# Editing a minibinder against a gamma-glutamylcyclotransferase AIG2-like domain-containing protein

Target sequence: MKNKLYIAYGSNLNLPQMAHRCPSAKVVGASEIKDYALLFRGGRSGAVATVEPCEGSSVPVLLWNITPRDEQALDVYEGYPSFYEKQSMELPLDDRTVSAMVYVMTPGHRLGYPSDYYYNTIREGYETAGFDTAVLEQAVDYTEQLMESEPEPEQQSLFGFGGLKWW

Starting binder: QELSEEELERIKAREKAAELFAEAYEALERFKENGDIEEFISRFSKVIKYARENASYFEEDEKDIYSAQLYSLDDAGVDIKEERKRQ

Folding the sequences together gives this model.
Amino acid sequence: MKNKLYIAYGSNLNLPQMAHRCPSAKVVGASEIKDYALLFRGGRSGAVATVEPCEGSSVPVLLWNITPRDEQALDVYEGYPSFYEKQSMELPLDDRTVSAMVYVMTPGHRLGYPSDYYYNTIREGYETAGFDTAVLEQAVDYTEQLMESEPEPEQQSLFGFGGLKWW
Amino acid sequence: QELSEEELERIKAREKAAELFAEAYEALERFKENGDIEEFISRFSKVIKYARENASYFEEDEKDIYSAQLYSLDDAGVDIKEERKRQ
């Protein structure tokens, strides 16, 4: 029934998309998630953003004030609870510490590259928010680094459409 | 506050897609538990069919999330198949 604070680190940094997706949502300010890294999971060539613990790294974020209806729309968009789960994080906002909800991808998803469209959606959000786009480039590099240690399956795809556009 | 008929239909399409994804994830768990790959393939195919037949209701950014879910379900299916083969 109450509004809550929501942490966006990916596509929901994009103000036009967020305005469409969550018409009542309002930006409260910018912050960061300390000791986390941004990376991409969910398929070799269509991966989407998540955050994972990484000492010494930081992820820039926007804090949104969202209504219960906005949260319901986000749950549908994020594939909650199967694809993304919810966590609570404490982070600085101005002179205080606030508690906010964040979507974090569930365990077990393979590493991959974002599509050009998805990557540019986030980059536009970075530019609008005044975030350093090098962080986003470094997230792709970090994902590539982690891929080097990920085991390769004997079979790449059960359905034969891995890497193919299905629509 | 007032939604057009078209906006309401888009919301319904998103919710239906989410339901079909949830059913596919449940079928994945049953595949893991009992080896029923045929049910998993059937449920997975239903979400693909629905998305293709109703693609005009979905924005490009929604298709990115759907793609990631589909590729992740496919990957998990491979992993379960390979794990069961070793047992």

Every structure and binding effect here is a computer model's estimate, and none has been measured.

## Round 1: F40M+I41Q

Problem: Relative to the starting design, our first parent, would F40M+I41Q be expected to raise or lower binding?

Solution: Neither; it likely leaves binding unchanged. Both positions lie in the binder's second helix. Where F40 meets target L158, M40 meets neighboring F159, and Q41 keeps the isoleucine's contact with F159. Flexible side chains apparently cover this greasy patch adequately. The parent stays.

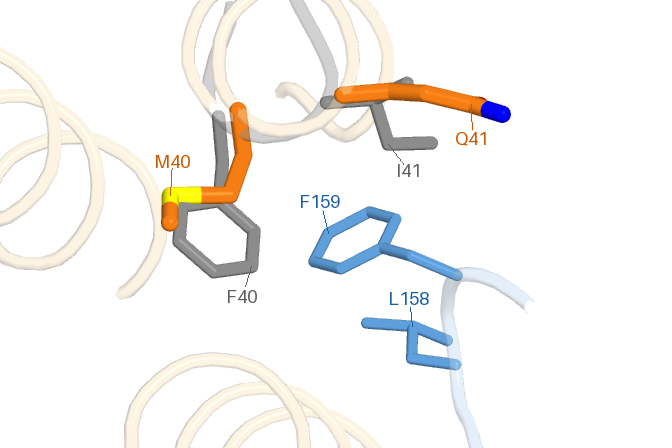
F40M+I41Q beside target L158 and F159, with old side chains in gray, new ones in orange and target residues in blue. Each close-up shows one of several predicted models, with close polar atoms joined by dashes; some don't hold up in repeat predictions, and the text doesn't count them.

## Round 2: S67V+D75Q

Problem: Up, down or flat: how does S67V+D75Q move predicted binding?

Solution: Flat. In the binder's third helix, valine gives up the serine's hydrogen bond to target W166 but rests against both W166 and W167, perhaps an even trade. Q75 touches target R110, as the aspartate does. Neither edit is kept.

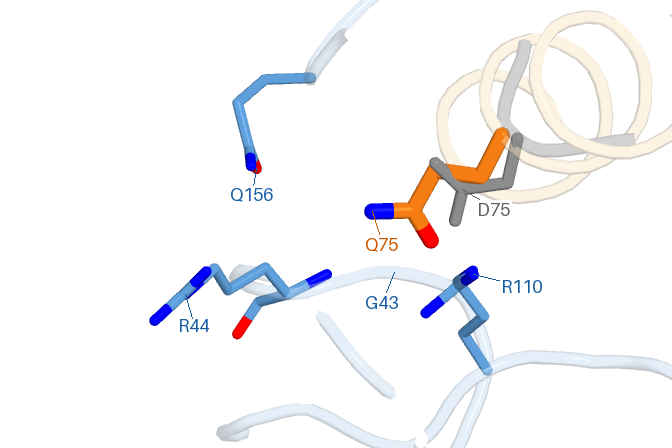
D75Q with target G43, R44, R110 and Q156.

## Round 3: I41M+R52K

Problem: Does the model have I41M+R52K holding the target more firmly than the parent does?

Solution: No, about as firmly. Methionine inherits the contact with target F159, and lysine, further along helix 2, replaces arginine against target W166. Both swaps preserve the side chain's character. Binder D64 loses its hydrogen bond to target S115 at no evident cost. The parent stands.

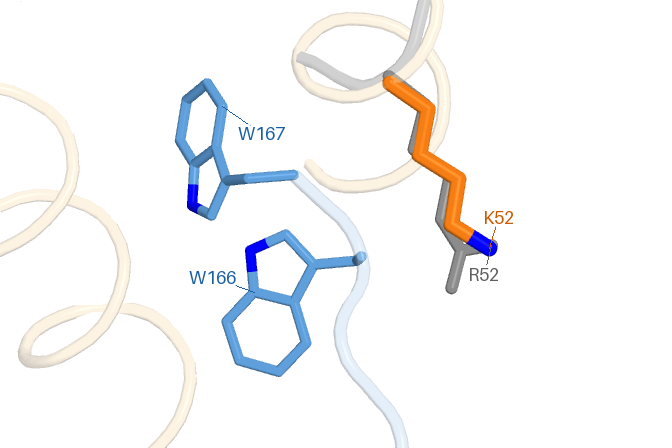
R52K near target W166 and W167.

## Round 4: Y25K+E62V

Problem: Is Y25K+E62V predicted to be the better binder?

Solution: No, predicted far worse, and the model cannot place it reliably. In the parent, Y25 in helix 1 leans on target S82, while E62 in helix 3 grazes target Y77. Such modest contacts hardly explain the collapse; the tyrosine may also support the binder's fold. Both edits are dropped.

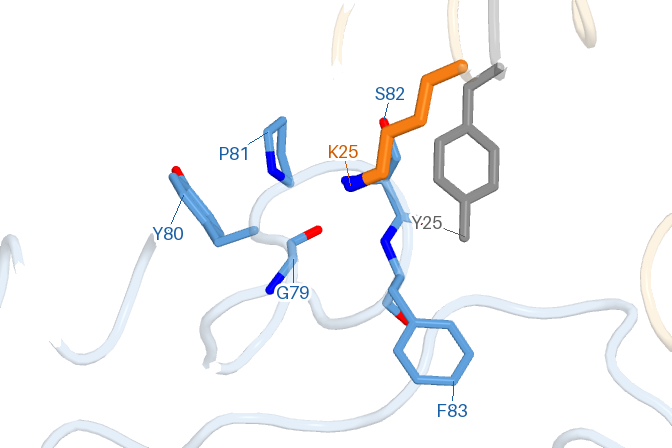
Y25K, overlaid on the parent's pose, with target G79, Y80, P81, S82 and F83.

## Round 5: E59H+Q69Y

Problem: Should we expect E59H+Q69Y to raise or lower binding?

Solution: Lower it sharply, most likely, with no trustworthy arrangement of the complex. The parent's E59, in the loop before helix 3, only brushes target H20, while its Q69 sits against target F83. A bulky tyrosine could crowd that spot, though the histidine may share the blame. We keep the parent.

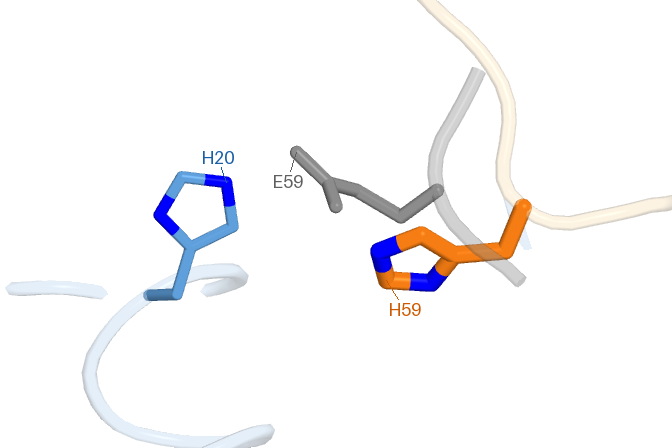
E59H, superimposed on the parent's pose, beside target H20.

## Round 6: I41K+R52K

Problem: Does I41K+R52K send predicted binding up, down or leave it flat?

Solution: Up. K41 reaches target L158 as well as F159, and K52 stays against target W166. Binder I48 now touches that tryptophan too, and binder E62 settles against target Y77, although D64 again loses its bond to target S115.

Round 3 differs only in having methionine at 41, so lysine there makes the difference, at least alongside K52. Plausibly its hydrocarbon stem covers the greasy patch while its charged tip stays in water. This variant becomes the parent.

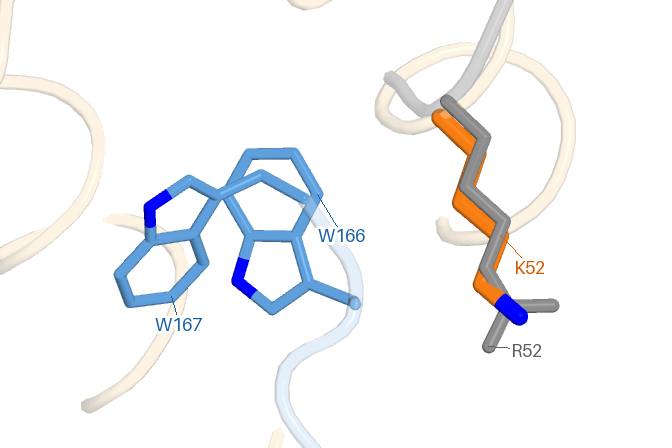
R52K alongside target W166 and W167.

## Round 7: K63M+S67T

Problem: Is the target modelled as more firmly bound with K63M+S67T?

Solution: Yes, more firmly. M63, in helix 3, offers an uncharged surface to target W166 and W167, which the lysine also touches. T67 retains the hydrogen bond to W166 and adds contact with target F161. Threonine combines a hydroxyl like serine's with a branch like valine's, which may suit this aromatic cluster.

Binder Y71 also gains a hydrogen bond to target S45, while binder D74 loses some contact with target F159. Neither edit is tested alone, so they share the credit and enter the new parent together.

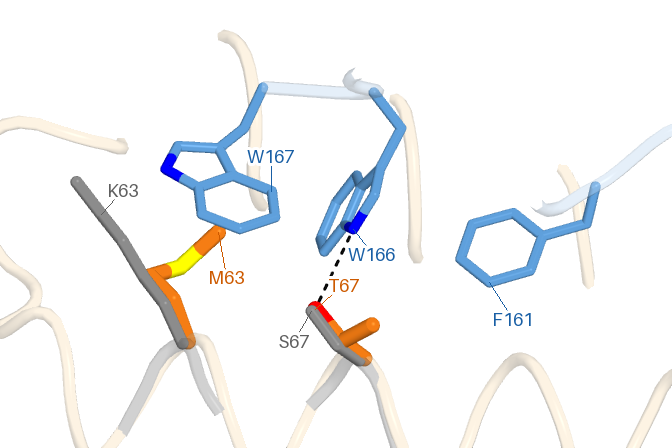
S67T and K63M among target F161, W166 and W167.

## Round 8: A51Q+Y66N

Problem: Does A51Q+Y66N come out as the better predicted binder?

Solution: No, far worse, and its placement is uncertain. The parent's A51, in helix 2, lies against target W166, which Y66 in helix 3 just skims. Glutamine may not fit the alanine's space, or losing the tyrosine ring may loosen the binder's helices. Both are discarded.

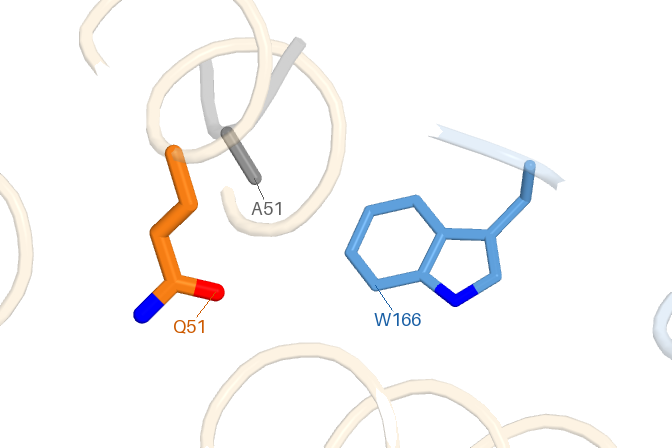
A51Q, laid over the parent's pose, next to target W166.

## Round 9: K41I+E82D

Problem: Would K41I+E82D be expected to strengthen or weaken binding?

Solution: Weaken it, most likely. Restored I41 still touches target F159, but binder I37 and I48 lose target L158 and W166, respectively. At the far end of helix 3, the shorter D82 keeps a hydrogen bond to the backbone of target E154 but loses those contacts glutamate makes with P153 and the Q155 backbone. Its negative charge remains near E154's. Either edit could be responsible, and neither is kept.

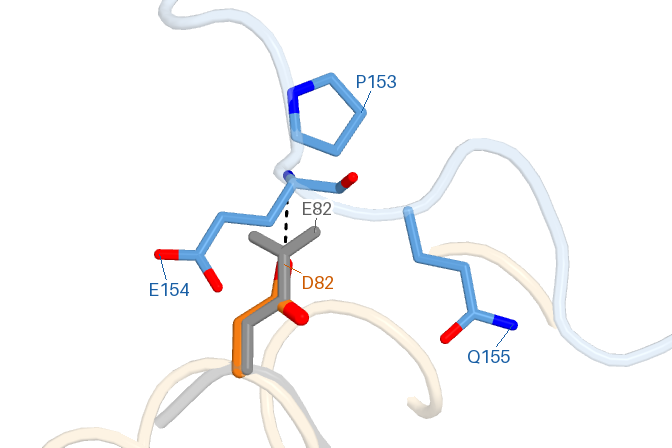
E82D with target P153, E154 and Q155.

## Round 10: Y25E+D79N

Problem: Up, down or flat: where does Y25E+D79N take predicted binding?

Solution: Far down, with no dependable model of the complex. The edits remove the ring beside target S82 and the charge that lets binder D79, in helix 3, form a salt bridge with target R110. Round 4 also replaces Y25, so the lost bridge need not be the main cause. The parent stays.

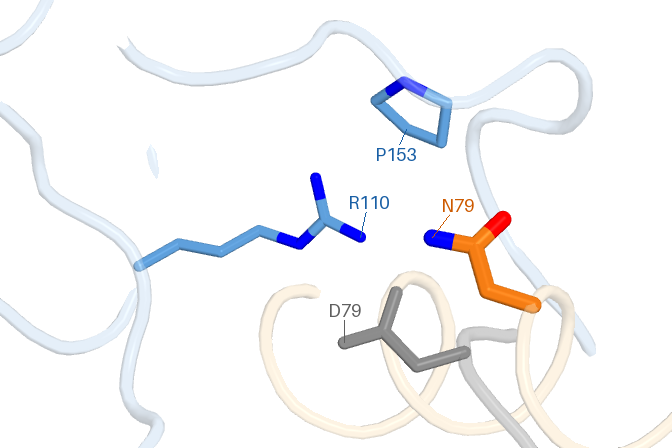
D79N, placed on the parent's pose, with target R110 and P153.

## Round 11: E60V+V78Y

Problem: Is E60V+V78Y expected to grip the target more firmly?

Solution: No, much less firmly, and the binder shifts position. In the parent, E60 at the start of helix 3 touches target Y117, and V78 nestles among target Q155, S157 and L158. Neither replacement finds a lasting contact. Tyrosine may be too large for the valine's niche, and valine is a poor helix starter. Both are dropped.

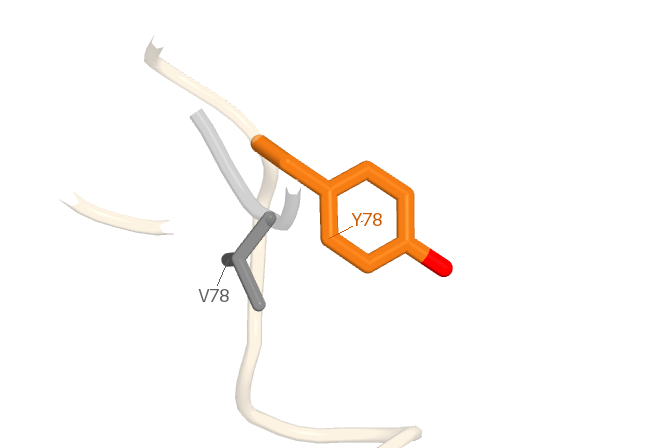
V78Y, with the old binder laid onto the new pose and no target residue near enough to draw.

## Round 12: K41R+D75N

Problem: Is K41R+D75N predicted to outdo the parent?

Solution: No, predicted comparable. Arginine, another long, positive side chain, keeps the contact with target F159. N75 exchanges a salt bridge to target R110 for a hydrogen bond involving backbone. With round 2, this suggests that binder position 75 can do without a charge. The parent is retained.

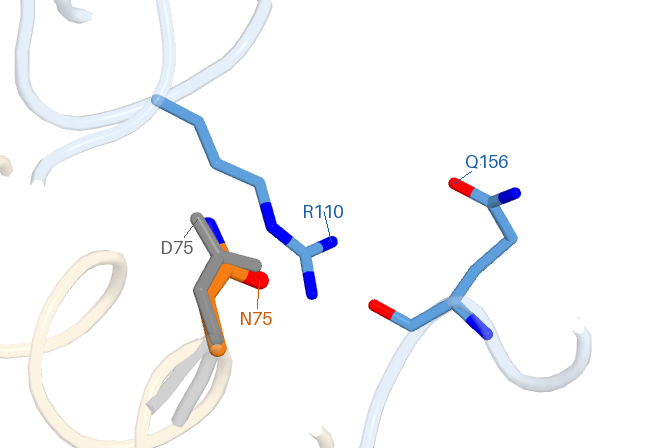
D75N near target R110 and Q156.

## Round 13: Y25E+F40Y

Problem: Is Y25E+F40Y likely to raise or lower predicted binding?

Solution: Lower it greatly, and the model settles on no convincing placement. The parent's F40 lies against target L158 and F159, where an added hydroxyl could be awkward. But Y25, the contact with target S82, is also gone, a feature shared with rounds 4 and 10 that makes it the stronger suspect. Neither edit survives.

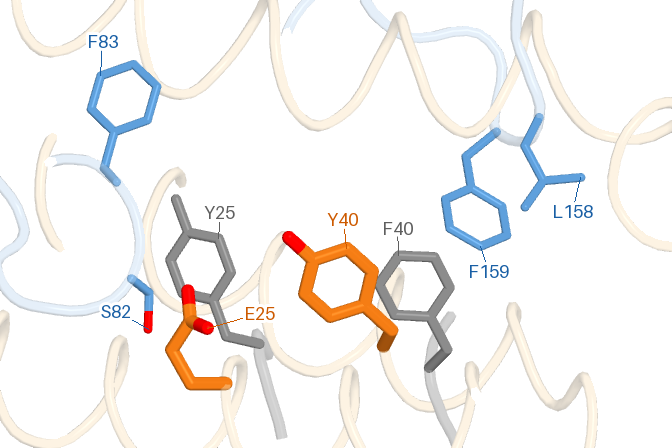
Y25E+F40Y, overlaid on the parent's pose, with target S82, F83, L158 and F159.

## Round 14: Q1G+E60M

Problem: Is the computed effect of Q1G+E60M on binding up, down or flat?

Solution: Steeply down, with the binding geometry left unresolved. Q1, at the binder's tip, has no persistent target contact, so suspicion falls on replacing E60 beside target Y117. Methionine has similar reach but lacks a polar end, which may matter here. The parent stands.

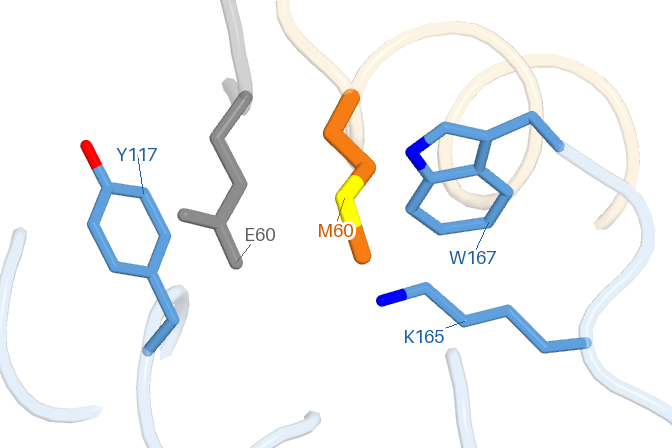
E60M, superimposed on the parent's pose, with target Y117, K165 and W167.

## Round 15: F40E+E60D

Problem: Does F40E+E60D leave the target more firmly held in the prediction?

Solution: No, far less firmly. E40 still meets target F159 but loses L158, and it puts a charge against a hydrophobic surface, a likely penalty. D60 keeps the contact with target Y117, though its shorter reach may also matter. Binder D64 regains its bond to target S115, but binder Y71 loses its own to target S45. We discard the pair.

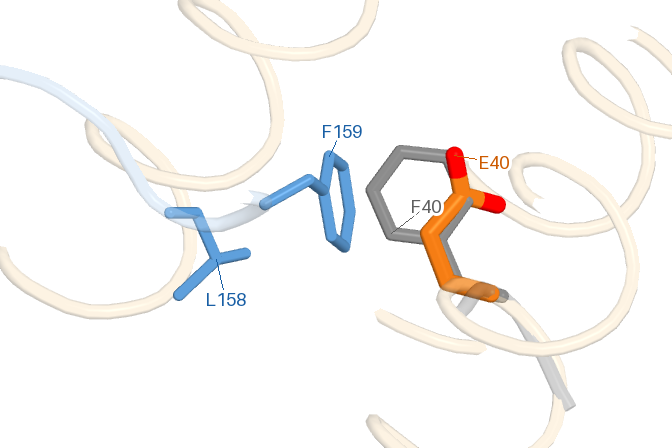
F40E beside target L158 and F159.

## Round 16: F44P+A68H

Problem: Do the predictions make F44P+A68H the better binder?

Solution: No, far worse. P44 keeps target F159 but loses F161, and proline tends to disrupt a helix. In helix 3, little A68 tucks against target G42, V48 and F83. Histidine keeps V48 and hydrogen-bonds to the G46 backbone, but loses G42 and F83. Binder E62, D64 and I65 each lose an aromatic partner, suggesting that the helix no longer seats well. Neither edit is kept.

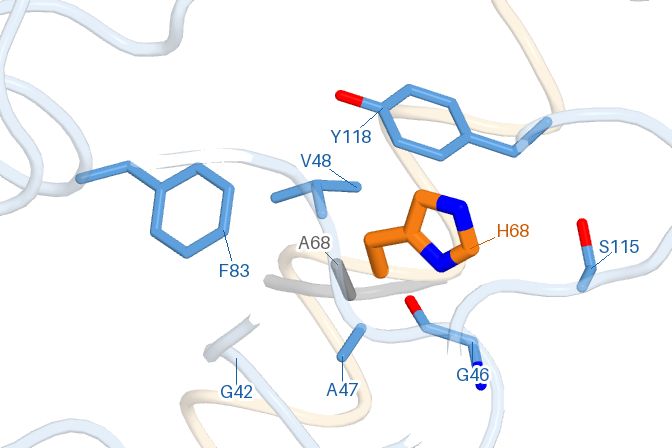
A68H among target G42, G46, A47, V48, F83, S115 and Y118.

## Round 17: E60Q+Y71E

Problem: Would you expect E60Q+Y71E to raise or lower modelled binding?

Solution: Neither; it likely changes little. Q60 keeps target Y117 and also touches W167. After valine, methionine and aspartate, this hints that position 60 needs length and polarity more than charge. In mid-helix 3, E71 retains the tyrosine's contacts with target G43 and F161, loses G162, and swaps the S45 hydrogen bond for one to the R44 backbone. The parent stays.

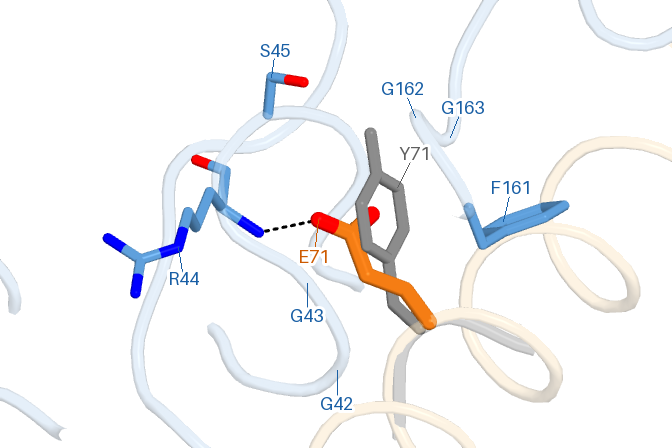
Y71E with target G42 through S45 and F161 through G163.

## Round 18: Q1R+D79L

Problem: Up, down or flat: what does Q1R+D79L do to predicted binding?

Solution: Down. Binder position 1 makes no stable target contact before or after. L79 gives up the salt bridge to target R110 and only grazes P153, and binder D75 loses its bridge to R110 too. Leaving that arginine without these acidic partners is the likeliest cause. Both edits are dropped.

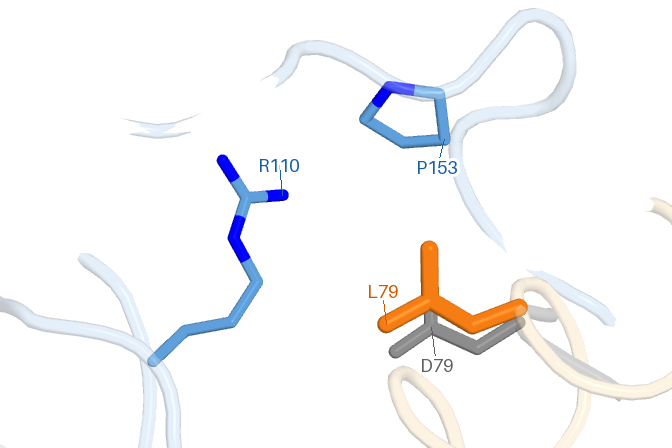
D79L near target R110 and P153.

## What the target wants

The best design is the round 7 parent, carrying I41K+R52K+K63M+S67T and predicted to bind better than the start.

Final binder: QELSEEELERIKAREKAAELFAEAYEALERFKENGDIEEFKSRFSKVIKYAKENASYFEEDEMDIYTAQLYSLDDAGVDIKEERKRQ

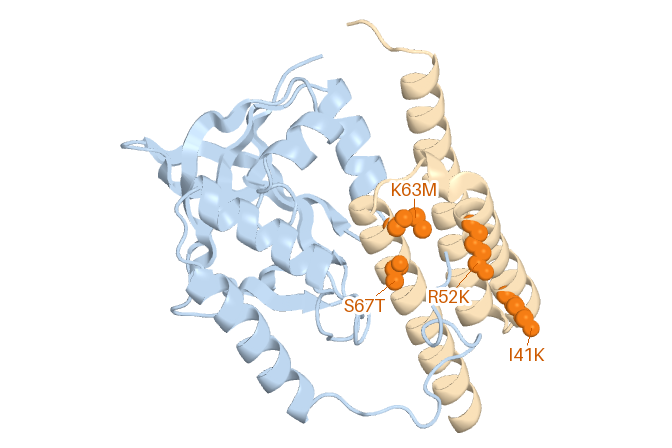
The final complex, with the target in pale blue, the binder in pale orange and side chains that differ from the start as orange spheres.

The predictions favor covering the target's hydrophobic tail: L158, F159, F161, W166 and W167. Binder F40, F44, I48, A51, M63 and L70 supply nonpolar surface there. Position 41 does well with a long, positive side chain, and the favored pair at 63 and 67 is methionine with a threonine that hydrogen-bonds to target W166.

Along helix 3, binder I65 and the small A68 fit against target V48 and F83, and compact V78 sits by target L158. Binder D61 and D79 pair with target R21 and R110, while binder D74 and E82 hydrogen-bond to the tail's backbone. Position 60 appears to want glutamate or glutamine. Positions 71 and 75 tolerate the polar alternatives tried.

Because edits come in pairs, most warnings are inferences. The predictions argue against replacing binder Y25, putting a charge at 40 or proline at 44, enlarging 51, 68, 69 or 78, and removing the acid at 79.